# Case study: a nanobody CDR2 against a PqqD family protein

The target is a PqqD family protein from Dyadobacter, and the binder is a nanobody (VHH).

Target sequence: MKYQLTSDQISSKVAGETVILNHNKGAYFGLDEVGVLIWDTLEKGPQTIDSLCDVVTQTYDVDMDTCKEDIDSLLKDLISEKLVEEIK

Starting binder sequence: EVQLVESGGGVVQPGGSLRLSCAASGSTLSPSAMAWYRQAPGKQRELVALIYKGGLTESADSVKGRFTISRVNAKDTVYLQMNSLRPEDTALYYCYMEFSTDTTTEEYWGQGTLVTVSS

Backbone model:
Amino acid sequence: MKYQLTSDQISSKVAGETVILNHNKGAYFGLDEVGVLIWDTLEKGPQTIDSLCDVVTQTYDVDMDTCKEDIDSLLKDLISEKLVEEIK
Amino acid sequence: EVQLVESGGGVVQPGGSLRLSCAASGSTLSPSAMAWYRQAPGKQRELVALIYKGGLTESADSVKGRFTISRVNAKDTVYLQMNSLRPEDTALYYCYMEFSTDTTTEEYWGQGTLVTVSS
């Protein structure tokens, strides 16, 4: 399963956080440092959970199983807000 | 039965800070989302900030850069750090939590805690 950013938002960085403007809600979304790394990686193109975990574990000291669970949880959040979508 | 317990409201001068907290009791599930809403006199209730289970946050444009929502992992507790408060932030602030199962979504509201920003 691959994941990619949808085309409906604008992002910028403020003090180490990504701020995402949702055009339809007039609201801002936020991500912490790990979330920013995941978001930046997705901006390069479609990713799998495994490829995202590889990027995260190269930067942060976290075991792979925990990383996959945390990334899966964040991706579900992002999908629920239409910021990310699944592709095959 | 889930009950939400809010604290931290009060009276503060413009430019001041407050930290609201809300804890759930009686829950066997972790919330899928936690949020703070507010309602000023004569206004509709509005979302202030929300945090999802996976850590994605959402905030209203009117509080961008001033308010930060956070949660404590392994506890059903949500915080709202309010900095650079303005008179326009005066409102009754409600804690909100959502608990989802495969088939249902249950919503719970706190009683509200009053924040007054006045000189």

Every structure and every outcome below was computed, not measured; the labels rest on predicted interface scores rather than on affinities.

## The strand edge at G30

The first variant carried T57Y, in the binder's CDR2 (residues are counted sequentially along each chain shown). It scored far below the parent, the best design so far, which was kept. In the parent, T57 ran alongside target residue G30, joined to it by a backbone-to-backbone hydrogen bond and by a second one from the threonine side chain to the G30 backbone. With tyrosine, the model no longer gave a placement that could be trusted, so the new contacts are unknown. The much larger side chain may not have been accommodated in this particular parent.

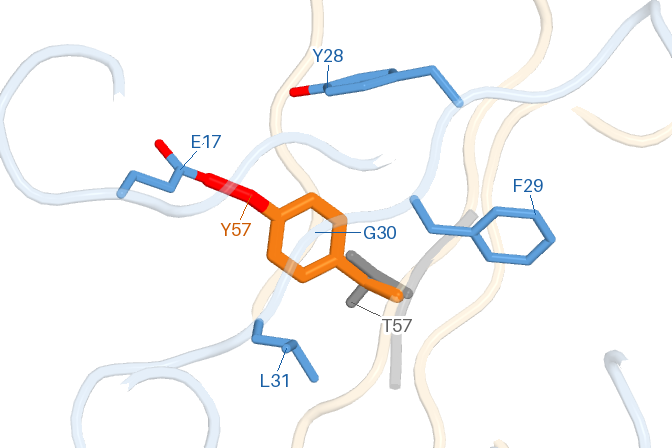
T57Y in CDR2, with the old side chain in gray, the new one in orange and target residues including F29, G30 and L31 in blue. Here and below, any dashes link polar atoms that lie close in one sampled model; the text goes by what most predictions agree on, which may be fewer bonds.

## The hydrophobic patch around L78

The next variant joined K53L + L56F, two neighboring CDR2 positions. The calculation strongly disfavored it, and the parent stayed. K53 had made only marginal contact with target D77, whereas L56 was buried against target F29, L31, D77, L78, E81 and L83. Neither new side chain could be placed reliably. Both replacements are hydrophobic, so loss of apolar character does not account for the result, and the pair alone cannot show which mutation did the harm.

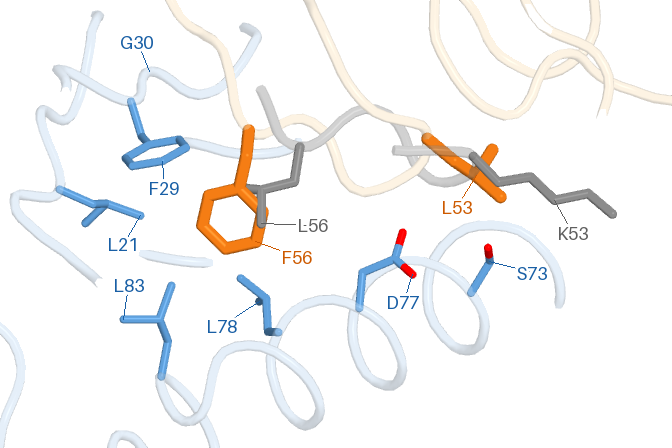
K53L + L56F, with target residues including F29, D77, L78 and L83.

L56F was then tried by itself. It too scored far below the parent, which was retained. The leucine's extensive packing was again replaced by an uncertain placement. Phenylalanine is apolar but larger than leucine, so a likely reason is that the patch had no room for the ring. This single mutation was enough to spoil the modelled interface, which leaves the effect of K53L unresolved.

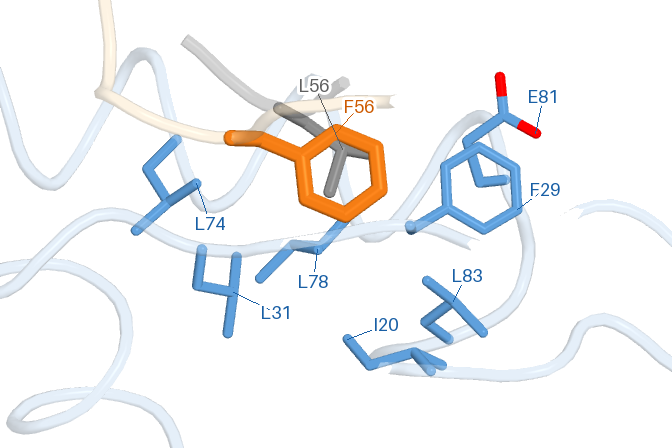
L56F alone, with target residues including F29, L31, L78 and L83.

G54I + L56T came next, again in CDR2. The modelled interface deteriorated severely, and the variant was dropped. In the parent, the backbone of G54 hydrogen-bonded to target D77, while L56 filled the apolar patch. No dependable pose emerged for either replacement. Threonine is smaller and more polar than leucine, so it probably covered the patch less well, but the contribution of isoleucine at 54 cannot be separated from it.

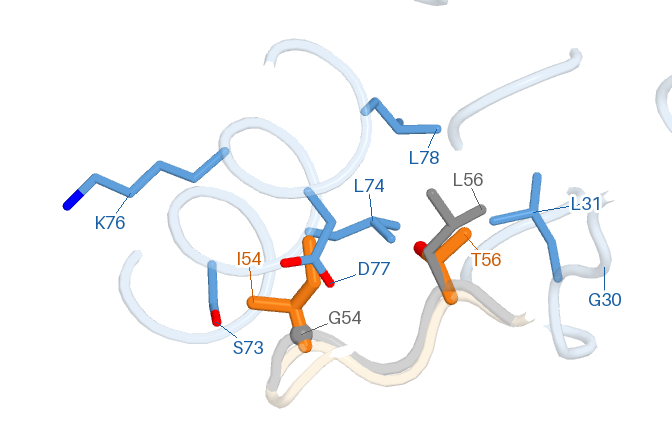
G54I + L56T laid onto the earlier design's pose, with target residues including L31, L74, D77 and L78.

## The CDR2 turn at D77

Another variant carried G55D alone. It scored far below the parent, so glycine remained. The backbone of G55 had hydrogen-bonded to target D77, and the aspartate variant had no convincing modelled pose. Aspartate brings a negative charge close to another one on D77, and repulsion between them is a plausible cause.

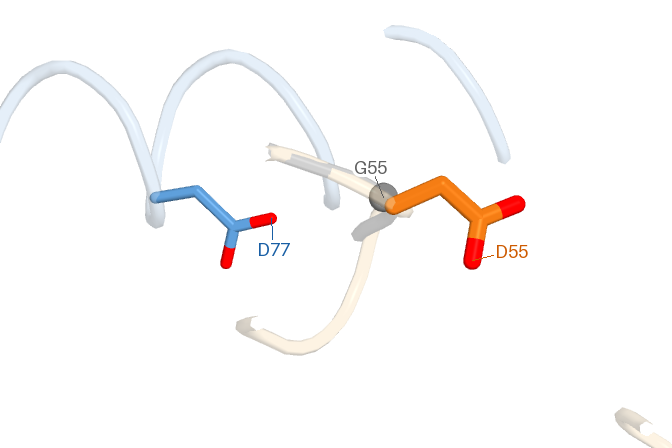
G55D laid onto the earlier design's pose, with target residue D77.

## The charged neighbors of position 58

T57Y + E58K paired two adjacent CDR2 mutations. This variant scored above its parent and was carried forward as the new one. Before the change, E58 formed a salt bridge with target K25 and packed on A27 and F29, but it also sat near the like-charged E81. K58 instead formed a salt bridge with E81 while still packing on F29. Y57 kept the backbone pairing with G30 and packed on T18 and G30, though the threonine side chain's own hydrogen bond was gone.

There were costs elsewhere: G54 and G55 lost their backbone hydrogen bonds to D77, and L56 no longer packed on E81. Since T57Y alone had fared very badly, the gain appears to depend on E58K, plausibly because it exchanged repulsion from E81 for attraction.

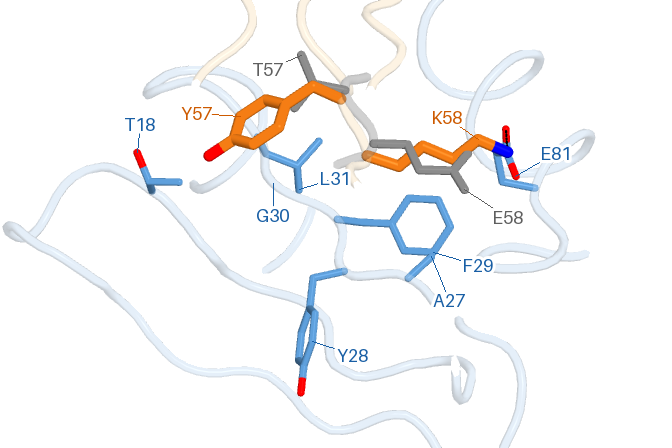
T57Y + E58K, with target residues including T18, F29, G30 and E81.

## Between the strands and the helix

L56K + S59N was built on that new parent. The calculation disfavored it by a wide margin, and neither mutation was kept. L56 had been packing on target F29, L31, D77 and L78, and S59 had paired backbone to backbone with target Y28. Neither replacement was placed with confidence. A charged lysine is poorly suited to a largely apolar patch, which may explain much of the loss, but S59N was not tested separately.

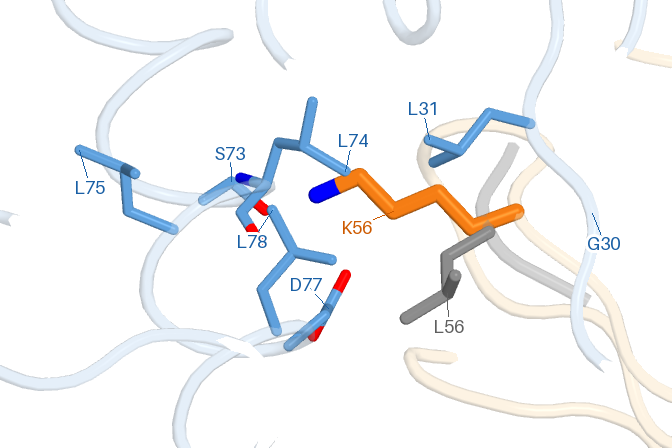
L56K + S59N, showing L56K laid onto the earlier design's pose with target residues including L31, L74, D77 and L78.

The following variant, G54L + L56I, put branched apolar side chains at both positions. It scored below the parent, though not drastically, and was set aside. Here the model did offer a usable pose. L54 packed on target D70 and L74, where G54 had made little contact. I56 packed on L31, L74 and L78 but gave up F29 and D77. K58 gained A27 and lost its packing on E81, and S59 gained packing on Y28. The poorer result may reflect the altered packing at 56, but the two mutations were never separated.

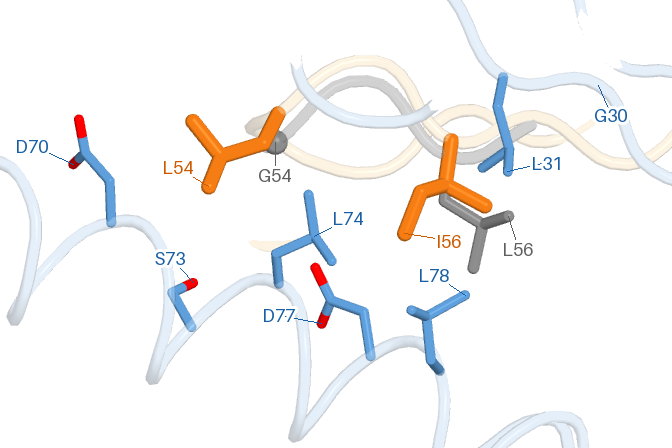
G54L + L56I, with target residues including L31, D70, L74 and L78.

## The strand edge at Y28 and G30

Y57T + S59H changed two residues on the same stretch of CDR2. The modelled interface improved, and this variant became the parent. T57 kept the backbone pairing with target G30 and regained the side-chain hydrogen bond to the G30 backbone, while Y57's packing on T18 and G30 disappeared. H59 preserved the backbone pairing with Y28 that S59 had made, and added packing on that tyrosine.

Nearby, the G54 backbone hydrogen bond to D77 returned, L56 again packed on E81, and K58 picked up A27. The recovered polar contact and the added aromatic surface are both reasonable contributors, but the pair does not show how the credit should be divided.

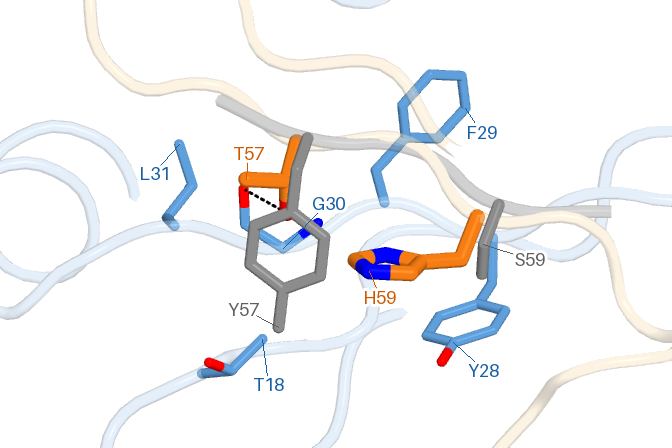
Y57T + S59H, with target residues including T18, Y28 and G30.

## The helix beside position 54

G54M was a single mutation on the improved parent. It was favored by the calculation and carried forward. The backbone hydrogen bond from G54 to target D77 was lost, as was L56's packing on E81. In exchange, M54 packed on D70, S73 and L74 of the target helix. Glycine has no side chain to offer there, so the added contact surface probably outweighed those losses.

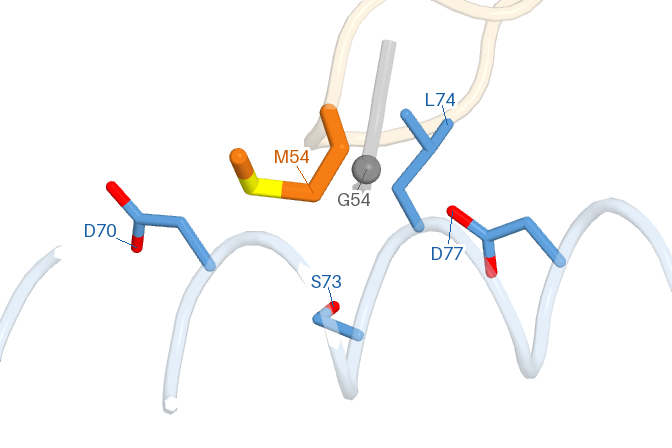
G54M, with target residues D70, S73, L74 and D77.

## The hydrophobic patch and its borders

L56Y + T57V altered the patch and the strand edge together. It scored far below the parent, which was left unchanged. L56 had packed on target F29, L31, D77 and L78, while T57 had made both of its hydrogen bonds to G30. The variant gave no reliable view of what replaced them. Tyrosine is bulkier and more polar than leucine, and valine cannot supply threonine's side-chain hydrogen bond; either change could have contributed.

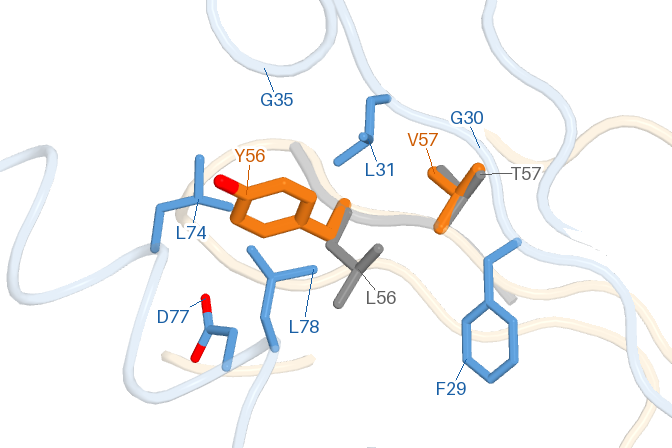
L56Y + T57V laid onto the earlier design's pose, with target residues including F29, G30, L31 and L78.

L56R + T57R placed two arginines at those same positions. The modelled interface again deteriorated sharply, and the parent was kept. The contacts at stake were the same: L56's apolar packing and T57's hydrogen bonds to target G30. With no trustworthy placement, the new interactions cannot be described. Long, charged side chains seem a poor match for the patch, though the separate effect of T57R is unknown.

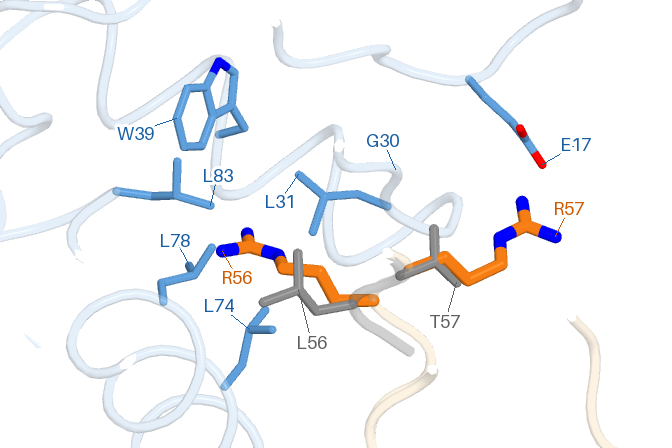
L56R + T57R laid onto the earlier design's pose, with target residues including E17, G30, L31 and L78.

Y52M + L56Q changed another CDR2 contact along with the patch residue. It was strongly disfavored, and both original residues stayed. Y52 had packed on target D77 and E81 and hydrogen-bonded to S80 and E81; L56 had covered F29, L31, D77 and L78. Neither substitute had a dependable pose. Methionine lacks tyrosine's hydroxyl, and glutamine is more polar than leucine, so either loss is a possible cause.

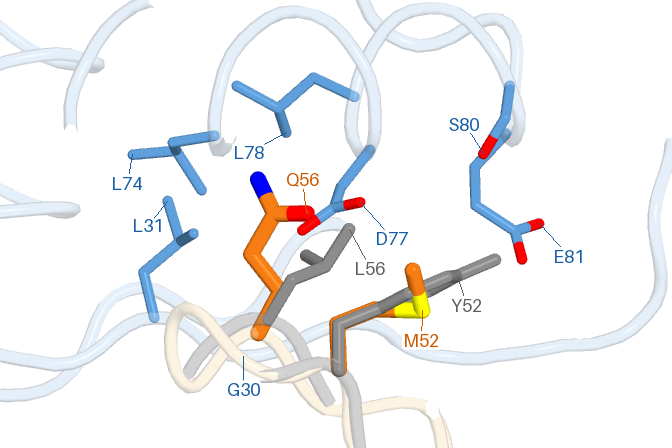
Y52M + L56Q laid onto the earlier design's pose, with target residues including D77, L78, S80 and E81.

L56K was next examined alone. It scored far below the parent, and leucine was retained. The apolar packing on target F29, L31, D77 and L78 gave way to an unresolved placement. The likely reason is the charge, which suits this patch badly. Here no second mutation shared the blame.

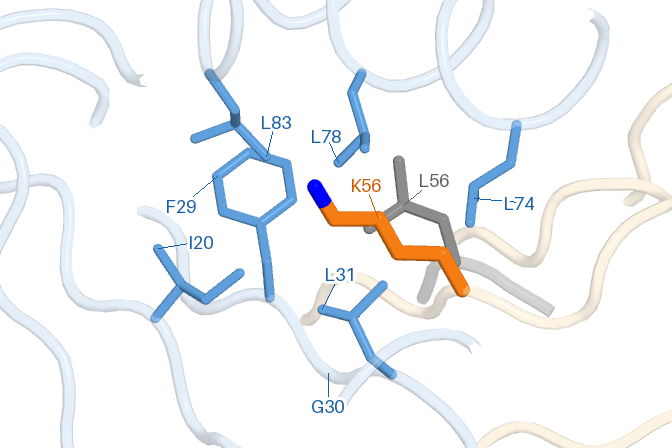
L56K laid onto the earlier design's pose, with target residues including F29, L31, L74 and L78.

## The outer edges of CDR2

H59M replaced the histidine beside target Y28. It scored about level with the parent, which was not replaced. The backbone pairing with Y28 was unchanged, and M59 also packed on that tyrosine. The preserved pairing probably explains why so different a side chain made little difference.

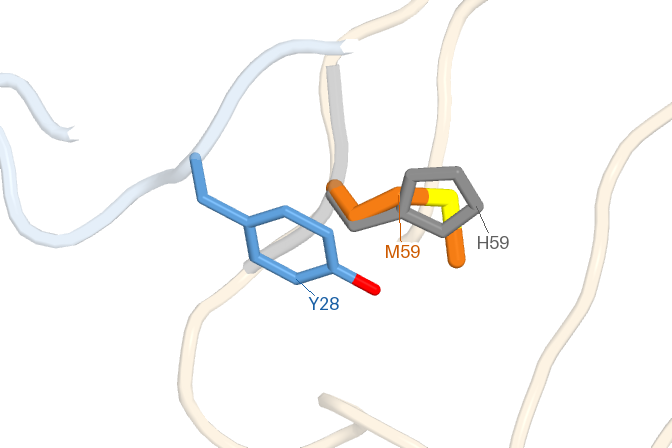
H59M, with target residue Y28.

M54K + T57F changed one residue facing the helix and one facing the strand. It also scored about the same as the parent, so neither mutation was adopted. K54 kept packing on target D70 and L74 and formed a salt bridge with D70, but lost S73. F57 retained the backbone pairing with G30 and packed on G30 and L31, without threonine's side-chain hydrogen bond.

G55 gained a backbone pairing with target D32, while Y52 lost its hydrogen bond to S80 and K58 its packing on A27. Gains and losses may simply have balanced, and the individual effects remain hidden.

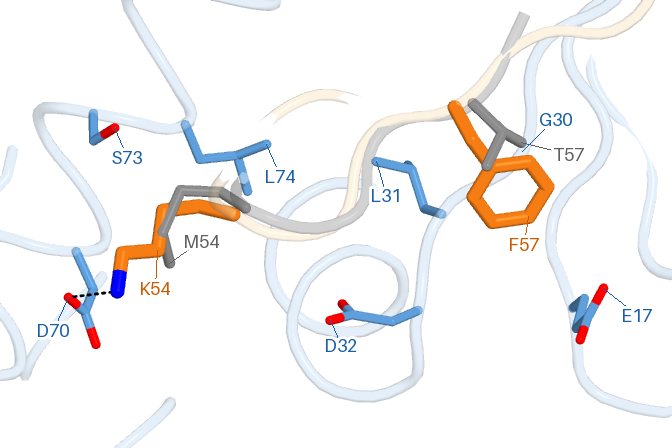
M54K + T57F, with target residues including G30, L31, D70 and L74.

G55L + T57V combined a larger side chain in the turn with a change at the strand edge. It scored far below the parent, and both mutations were rejected. G55 had lain close to target G30, L31 and D32 with little contact, and T57 had held its two hydrogen bonds to G30. No firm pose was available for the replacements. Leucine's bulk in place of glycine may have been hard to accommodate, but T57V could also have contributed.

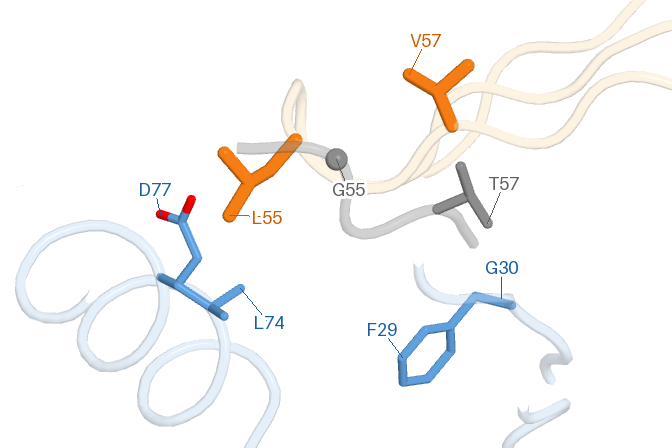
G55L + T57V, with target residues including F29, G30, L74 and D77.

The best design overall was therefore the variant that introduced G54M. It differed from the start by G54M + E58K + S59H and was predicted to be far better, with a confident modelled interface.

Final binder sequence: EVQLVESGGGVVQPGGSLRLSCAASGSTLSPSAMAWYRQAPGKQRELVALIYKMGLTKHADSVKGRFTISRVNAKDTVYLQMNSLRPEDTALYYCYMEFSTDTTTEEYWGQGTLVTVSS

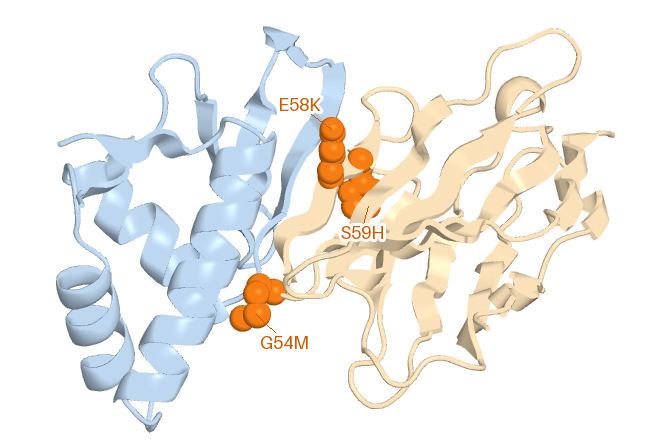
The whole final complex, with the target in pale blue, the binder in pale orange and the side chains that differ from the start as orange spheres.

## What this target wants from a binder

The predictions favor a CDR2 that pairs with the target strand at Y28 and G30 while reaching across to the helix. L56 is the clearest anchor. Its leucine fills a largely apolar patch, and both F and K failed badly there on their own. T, Y, R and Q also appeared only in variants that scored far lower, and I in one that scored lower, but each of those came with a second mutation.

At 54, a side chain that reaches the helix at D70 and L74 is favored. M helped by itself, and K held level alongside T57F, using a salt bridge to D70. Reach alone was no guarantee, since L and I appeared in weaker pairs. Position 55 is best left as glycine: D was strongly disfavored alone, and L in a pair.

Position 57 needs its backbone pairing with G30. Threonine adds a side-chain hydrogen bond, yet aromatic residues were tolerated in some combinations, so context matters. At 58, a positive charge facing E81 is favored over a negative one. Position 59 mainly needs its backbone pairing with Y28, and H and M were nearly interchangeable.

Y52 contributes packing and hydrogen bonds near S80 and E81, although its only replacement was tested together with L56Q. In the framework, D61 contacts G26, A27 and Y28, and K64 packs on Y28; neither was varied, so keeping them is the cautious choice. Above all, the predictions advise against placing charge or extra bulk at 56, or a negative charge near D77 or E81.